Designing a helical minibinder against an abortive phage infection protein

The site addressed here, on an abortive phage infection protein from the Terrabacteria group, posed a problem of mixed chemistry. Its largely helical surface placed aliphatic and aromatic side chains beside amides and lysines, so a binder had to cover nonpolar groups while leaving polar ones solvated or paired. All structures and binding effects described below were computed, and none was measured.

The target sequence, possibly one domain of the protein, was: MLEDEAYVLSQRCPKGVISHDDALYYYGLVDREPFVHCITIYSGYNPSALTNSGYKVYTVKKELLDLGKTTITNQFGHEIPMYDLERTICDLVRSGRNLEIQDFNMAIKTYLQRSDKDLNCLMVYAKAFRIEKIIRQYMEVLL

The starting minibinder, of 71 residues, was: NIIDRMIERLQEYLMNLIQYDNEAEQEEDDEEEEHHHGLSARERRRLARALMRIISRELAILRRLRRILAQ

The two are predicted to dock like this:
């Protein structure tokens, strides 16, 4: 009888992509389920209806909205548009303000220890977001 | 293992300094100077980079020691 609130959000906003805290939890980079569900939308849309409903809304320019977009099947069996693992790292680095510093550091460290990480893909995304320098700095410290 | 724990502590310090330096860089770019602990953003960046150099050197030494002891 648990409700699938991330799926409800994706249905309410079909042009958006479930992101940030939801994606971090899905990929096992953080331990806690998010209390507030996160979605990324095109910056030309008004986020007010979503923020007034208690969702955390991120905006990006049109060219970046679909970068790393995929579809996942969640624990309830629903298909949800969500960002892939490497885009989730870029989103974390760009907006990382909602995690305590210890959780932020652990998420990056956990990613770099994964056997399924794709560092070439990560750097392609990092270039698109102009965060190559800081991503390289984290890799130099943790690898 | 004590060397592994020392390495982890230095890595944590460096991660925090990288974030501190990045935050100060964004403040420089905003045309608004904010003093934090009595330092400008430019001064905070200079301090962060100096500390990163020192700690990175220490980390490199510990990594080399770990490799030698693993032989």
């Amino acid at each position: 009888m648990l409700e699938d609130e991330a799926y409800v959000l994706s249905q309410r906003c079909p042009k958006g992509v479930i992101s940030h805290d939801d994606a971090l939890y899905y990929y096992g980079l953080v331990d806690r389920e998010p209390f507030v569900h996160c979605i990324t939308i095109y910056s030309g849309y008004n986020p007010s209806a979503l923020t007034n409903s208690g969702y955390k809304v991120y905006t990006v320019k049109k060219e970046l909205l679909d970068l790393g977009k995929t579809t996942i099947t969640n624990q309830f069996g629903h298909e949800i548009p969500m960002y892939d693992l490497e885009r989730t790292i870029c989103d974390l680095v760009r907006s990382g303000r909602n995690l305590e510093i210890q959780d932020f550091n652990m998420a990056i460290k956990t990613y770099l220890q994964r056997s399924d990480k794709d560092l070439n893909c990560l750097m392609v995304y990092a270039k698109a977001f102009r965060i190559e320098k800081i991503i390289r700095q984290y890799m130099e410290v943790l690898l | 293992n004590i060397i592994d724990r020392m390495i982890e502590r230095l890595q944590e310090y460096l991660m925090n300094l990288i974030q501190y330096d990045n935050e100060a860089e964004q403040e420089e770019d905003d045309e608004e100077e904010e003093h934090h602990h009595g330092l400008s953003a430019r001064e905070r960046r200079r301090l962060a980079r100096a500390l990163m150099r020192i700690i990175s050197r220490e980390l490199a030494i510990l990594r080399r020691l770990r490799r030698i002891l693993a032989q």

In the starting model, the binder's first helix laid Q11, L14, M15 and I18 across a target surface that included I108, I134, Y138, V141 and L142. Each mutant was compared with the parent, meaning the best design up to that point.

(1) Q11V was predicted to be beneficial and became the parent. Glutamine had contacted target V141 and L142 and hydrogen-bonded to the V141 backbone, whereas valine kept only the packing against V141. Among several changes nearby, binder E12 gained a hydrogen bond to target N105 and a salt bridge to K109, which may have outweighed the losses.

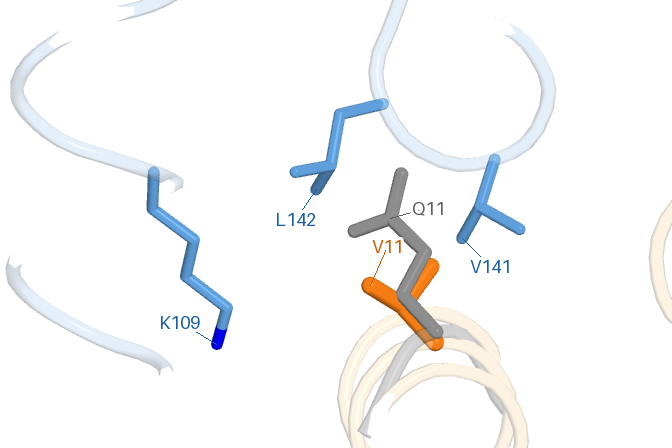
Q11V, with the old side chain in gray, the new one in orange, and target K109, V141 and L142 in blue. Each close-up shows one of several predicted models, with close polar atoms joined by dashes; the description keeps to bonds found in a majority of the models.

(2) M15L was expected to reduce affinity greatly. Methionine had touched target N105, I108, K109, Y138 and L142. Leucine exchanged I108 for V141, and binder E12 lost its hydrogen bond to N105. In this parent, at least, the shorter, branched side chain seemed a poor substitute for flexible methionine.

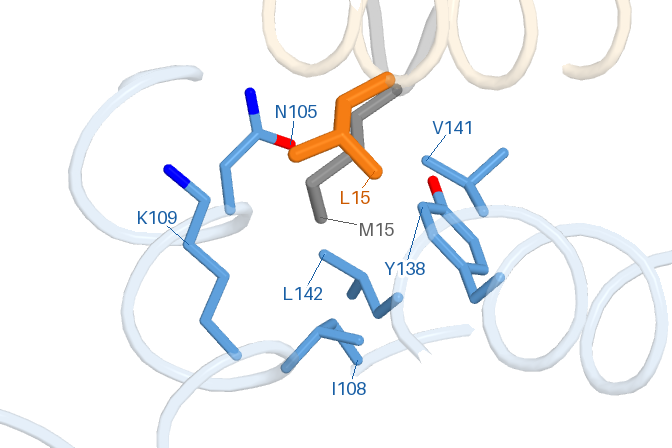
M15L among target N105, I108, K109, Y138, V141 and L142.

(3) For E12M, the prediction was strongly deleterious. Methionine lacks the carboxylate that had paired with target N105 and K109, a plausible cause, but the mutant could not be placed reliably on the target and its contacts remained unknown.

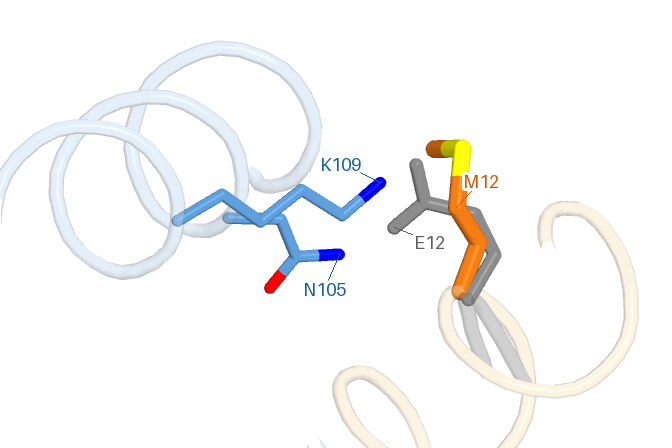
E12M, laid onto the parent's pose, beside target N105 and K109.

(4) E12Y was predicted to be strongly deleterious. Tyrosine leaned on target I101 in place of the glutamate's polar partners, and the binder shifted, separating M15 from target I108 and K109 and breaking the bond from N16 to target N105. Both replacements of E12 thus suggested that glutamate helped position the helix.

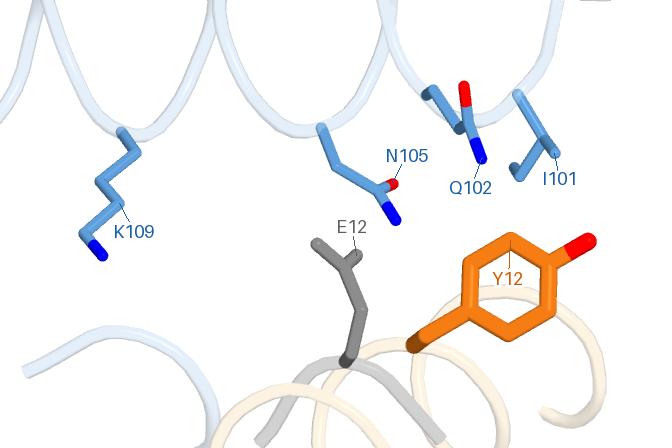
E12Y with target I101, Q102, N105 and K109.

(5) Q19R was expected to enhance affinity and was carried forward. Arginine preserved glutamine's contacts with target I101 and F104 and added hydrogen bonds to the backbone of G96 and L99. Its length probably let it lie along the nonpolar side chains while delivering a guanidinium group to the carbonyls beyond.

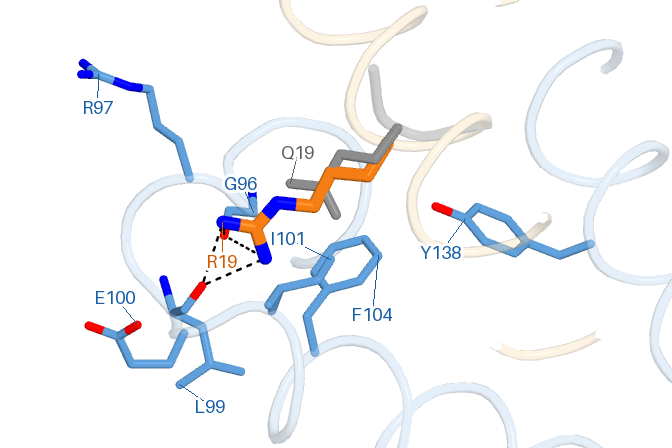
Q19R near target G96, L99, I101 and F104.

(6) N16T was predicted to be neutral, and the parent stood. Threonine, like asparagine, hydrogen-bonded to target N105, and it also touched I101 without evident benefit. Either small polar residue apparently sufficed.

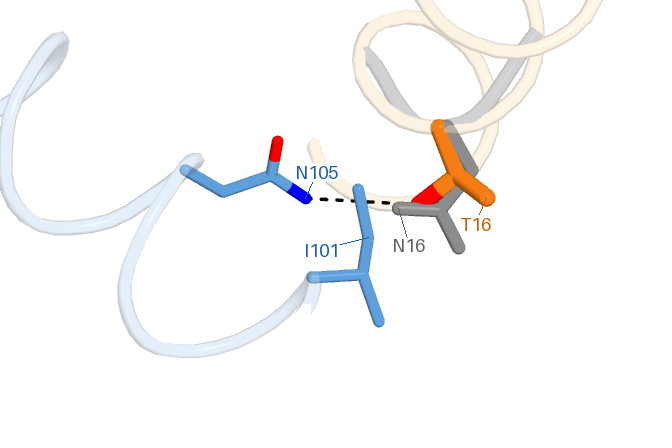
N16T beside target I101 and N105.

(7) E34G/M52L left predicted affinity about the same. Binder position 34, in the loop, had no persistent target contact with either residue, while methionine and leucine at position 52 only grazed target Q137.

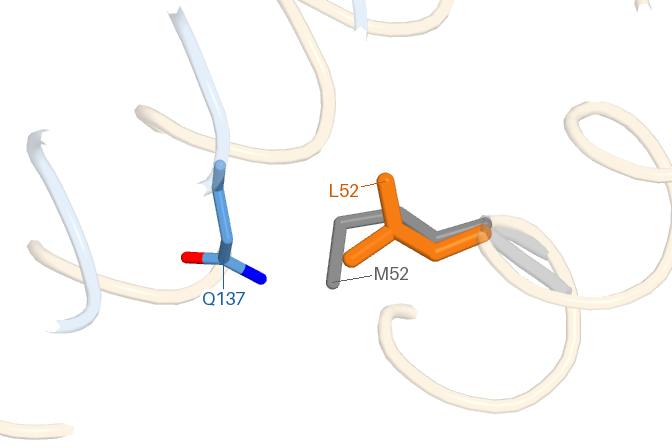
M52L next to target Q137.

(8) R53A, in the second helix, was predicted to be neutral. Neither arginine nor alanine engaged the target consistently, so removing the charge presumably cost the interface little.

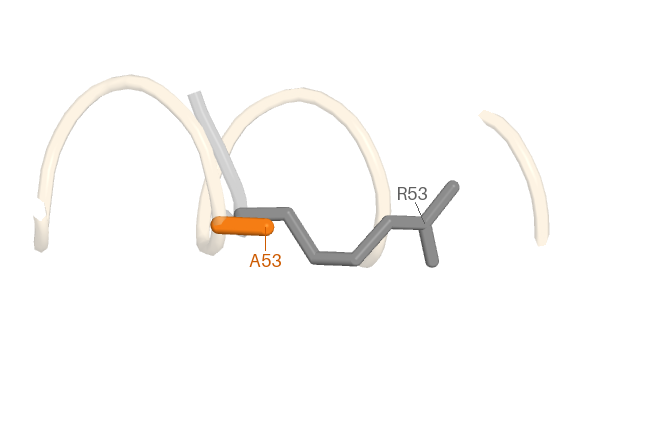
R53A, with no target residue close enough to draw.

(9) With E23I, little change in affinity was expected. Both side chains rested against target R97. Glutamate had formed no salt bridge there, which may explain why its charge was dispensable.

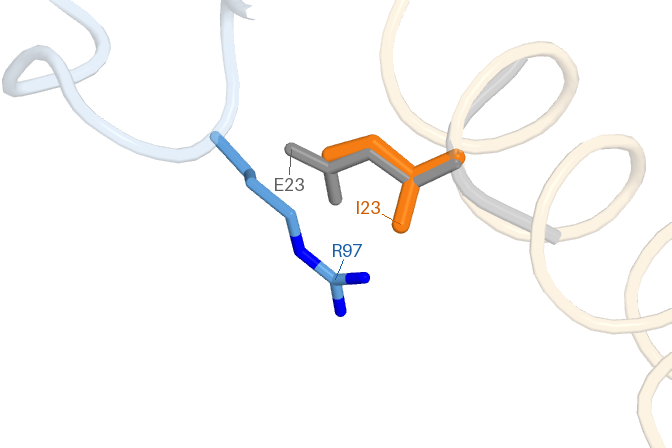
E23I beside target R97.

(10) The loop edit E32N was predicted to be neutral, consistent with the lack of any lasting target contact for either the acid or the amide.

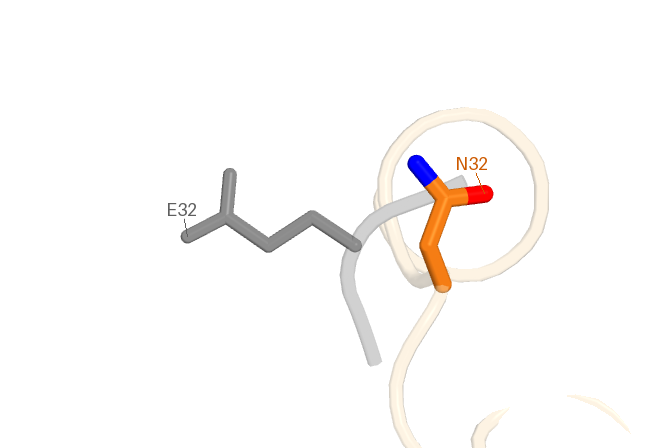
E32N, with the old binder laid onto the new pose and no target residue near enough to draw.

(11) M15L/E23F was expected to leave affinity about unchanged and was not retained. Leucine again lost target I108, while phenylalanine extended the contact at position 23 from target R97 to V93, G96 and F104. Binder R19 moved one backbone hydrogen bond from G96 to R97. The aromatic packing might have offset a cost of leucine, but neither edit was tested alone in this parent.

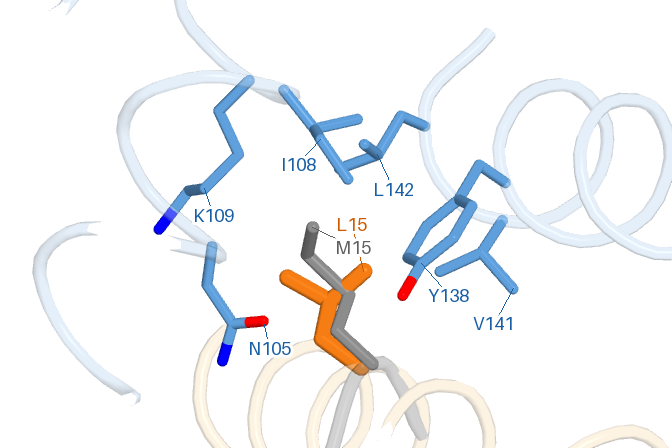
M15L surrounded by target N105, I108, K109, Y138, V141 and L142.

(12) D21K/N22F was predicted to be beneficial, and both edits entered the parent. Asparagine had touched target I134, whereas phenylalanine reached both I131 and I134, suitable partners for a nonpolar ring. Binder K21 replaced an aspartate with no steady contact and brought a like charge near target K133, while binder R45 ceased to lie near that lysine. Greater nonpolar burial was a plausible explanation, although the two edits' contributions could not be separated.

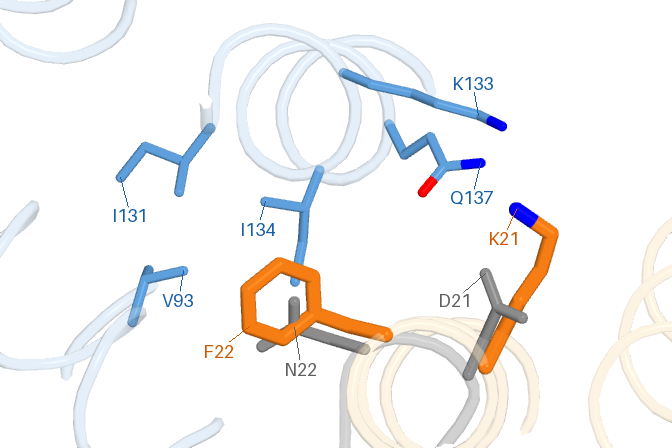
D21K/N22F with target V93, I131, K133, I134 and Q137.

(13) M15L/E23F, repeated in the new parent, was expected to reduce affinity. Leucine traded target I108 for V141, and binder E12 no longer packed against N105. F23 now contacted only target R97, while binder F22 reached V93. With an aromatic neighbour already present, the second ring may have had less to offer.

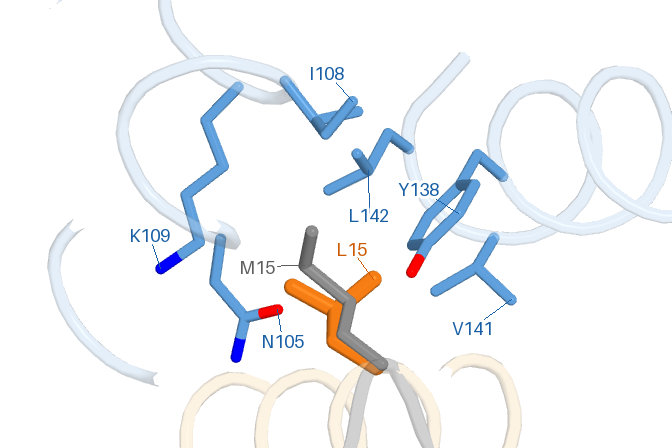
M15L shown with target I108, Y138, V141 and L142.

(14) M15L/A41P was predicted to be neutral. Binder position 41 made no regular target contact as alanine or proline. Leucine again exchanged target I108 for V141, and binder E12 lost its packing on N105, so these changes alone seemed insufficient to explain the preceding outcome.

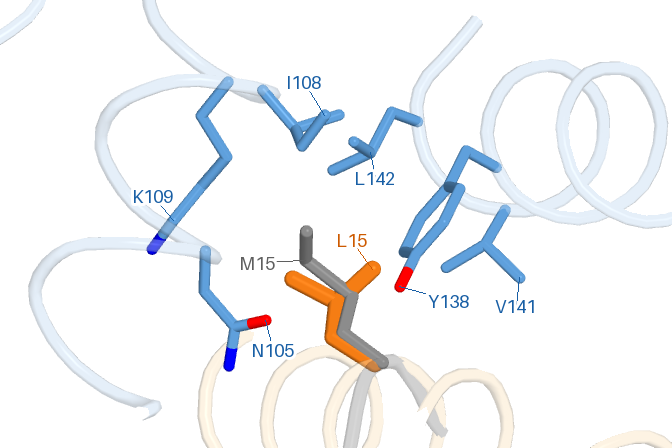
M15L near target N105, I108, K109 and V141.

(15) For M15L/N16T, the predicted effect was neutral, leaving the parent in place. Leucine swapped target I108 for V141, while threonine kept the hydrogen bond to N105 and added contact with I101. Binder E12 retained its own hydrogen bond to N105, unlike in mutant 2, which may partly explain why leucine was tolerated.

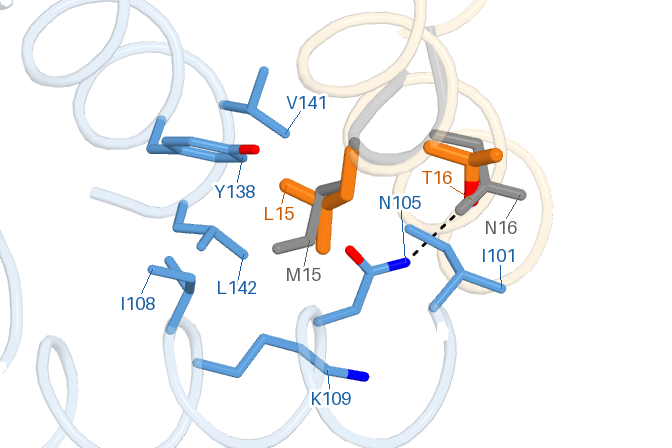
M15L/N16T with target I101, N105, I108 and V141.

(16) V11P was predicted to be deleterious. Proline only brushed target V141, against which valine had packed. The binder's second helix gained contacts with target E140 through L59 and R63, and R66 replaced R63 in bonding to the V141 backbone. These evidently did not compensate, perhaps because proline, lacking an amide hydrogen, also disturbed the first helix.

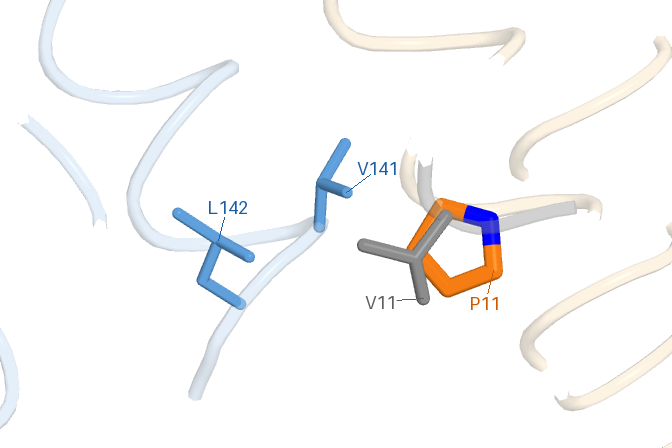
V11P beside target V141 and L142.

(17) L14V/M15I was expected to reduce affinity sharply. Valine maintained contact with target V141, but isoleucine lost N105 and I108 while gaining F104, and binder E12 disengaged from N105. Two adjacent β-branched residues may have suited both the helix and the surface poorly, though neither could be blamed individually.

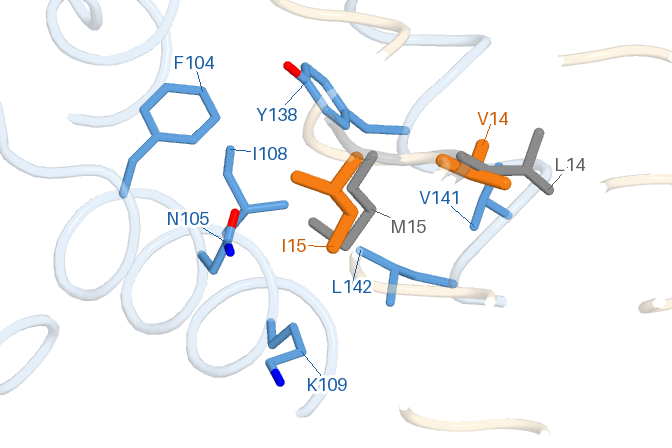
L14V/M15I among target F104, N105, I108, K109, Y138, V141 and L142.

The best design was mutant 12, which carried Q11V/Q19R/D21K/N22F. Together these edits were expected to enhance affinity greatly over the start, and the interface was modelled with confidence.

Its sequence was: NIIDRMIERLVEYLMNLIRYKFEAEQEEDDEEEEHHHGLSARERRRLARALMRIISRELAILRRLRRILAQ

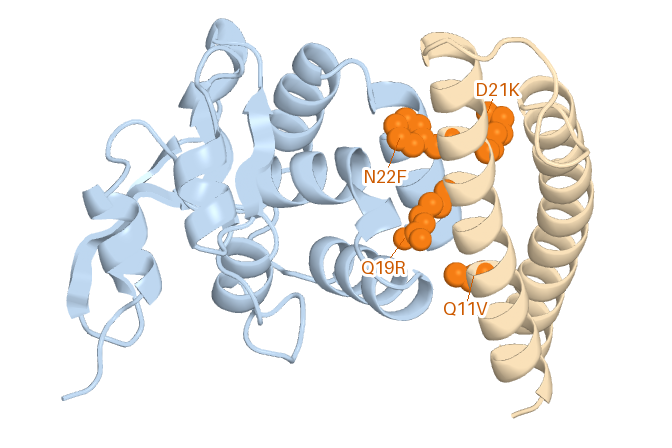
The final complex, with the target in pale blue, the binder in pale orange and side chains that differ from the start as orange spheres.

Overall, the predictions favored a first helix with a nonpolar face supported by well-placed polar groups. On that face, binder V11 and L14 covered target V141, M15 reached I108, Y138 and L142, and I18 lay against I134, Q137 and Y138. An aromatic residue at position 22, favored together with K21, extended the coverage to target I131. The preferred polar groups were glutamate at 12 for target N105 and K109, a small hydrogen-bonding residue at 16 for N105, and arginine at 19 for the backbone of G96 and L99. In the final model, binder E25 also paired with target K133, and R63 bonded to the V141 backbone.

The predictions disfavored large uncharged replacements for binder E12, proline at 11, and paired β-branched residues at 14 and 15. Leucine at 15 was tolerated in some combinations but never accompanied a predicted gain, leaving methionine the safer choice. The edits tried in the loop and second helix, with little or no target contact, offered no predicted advantage.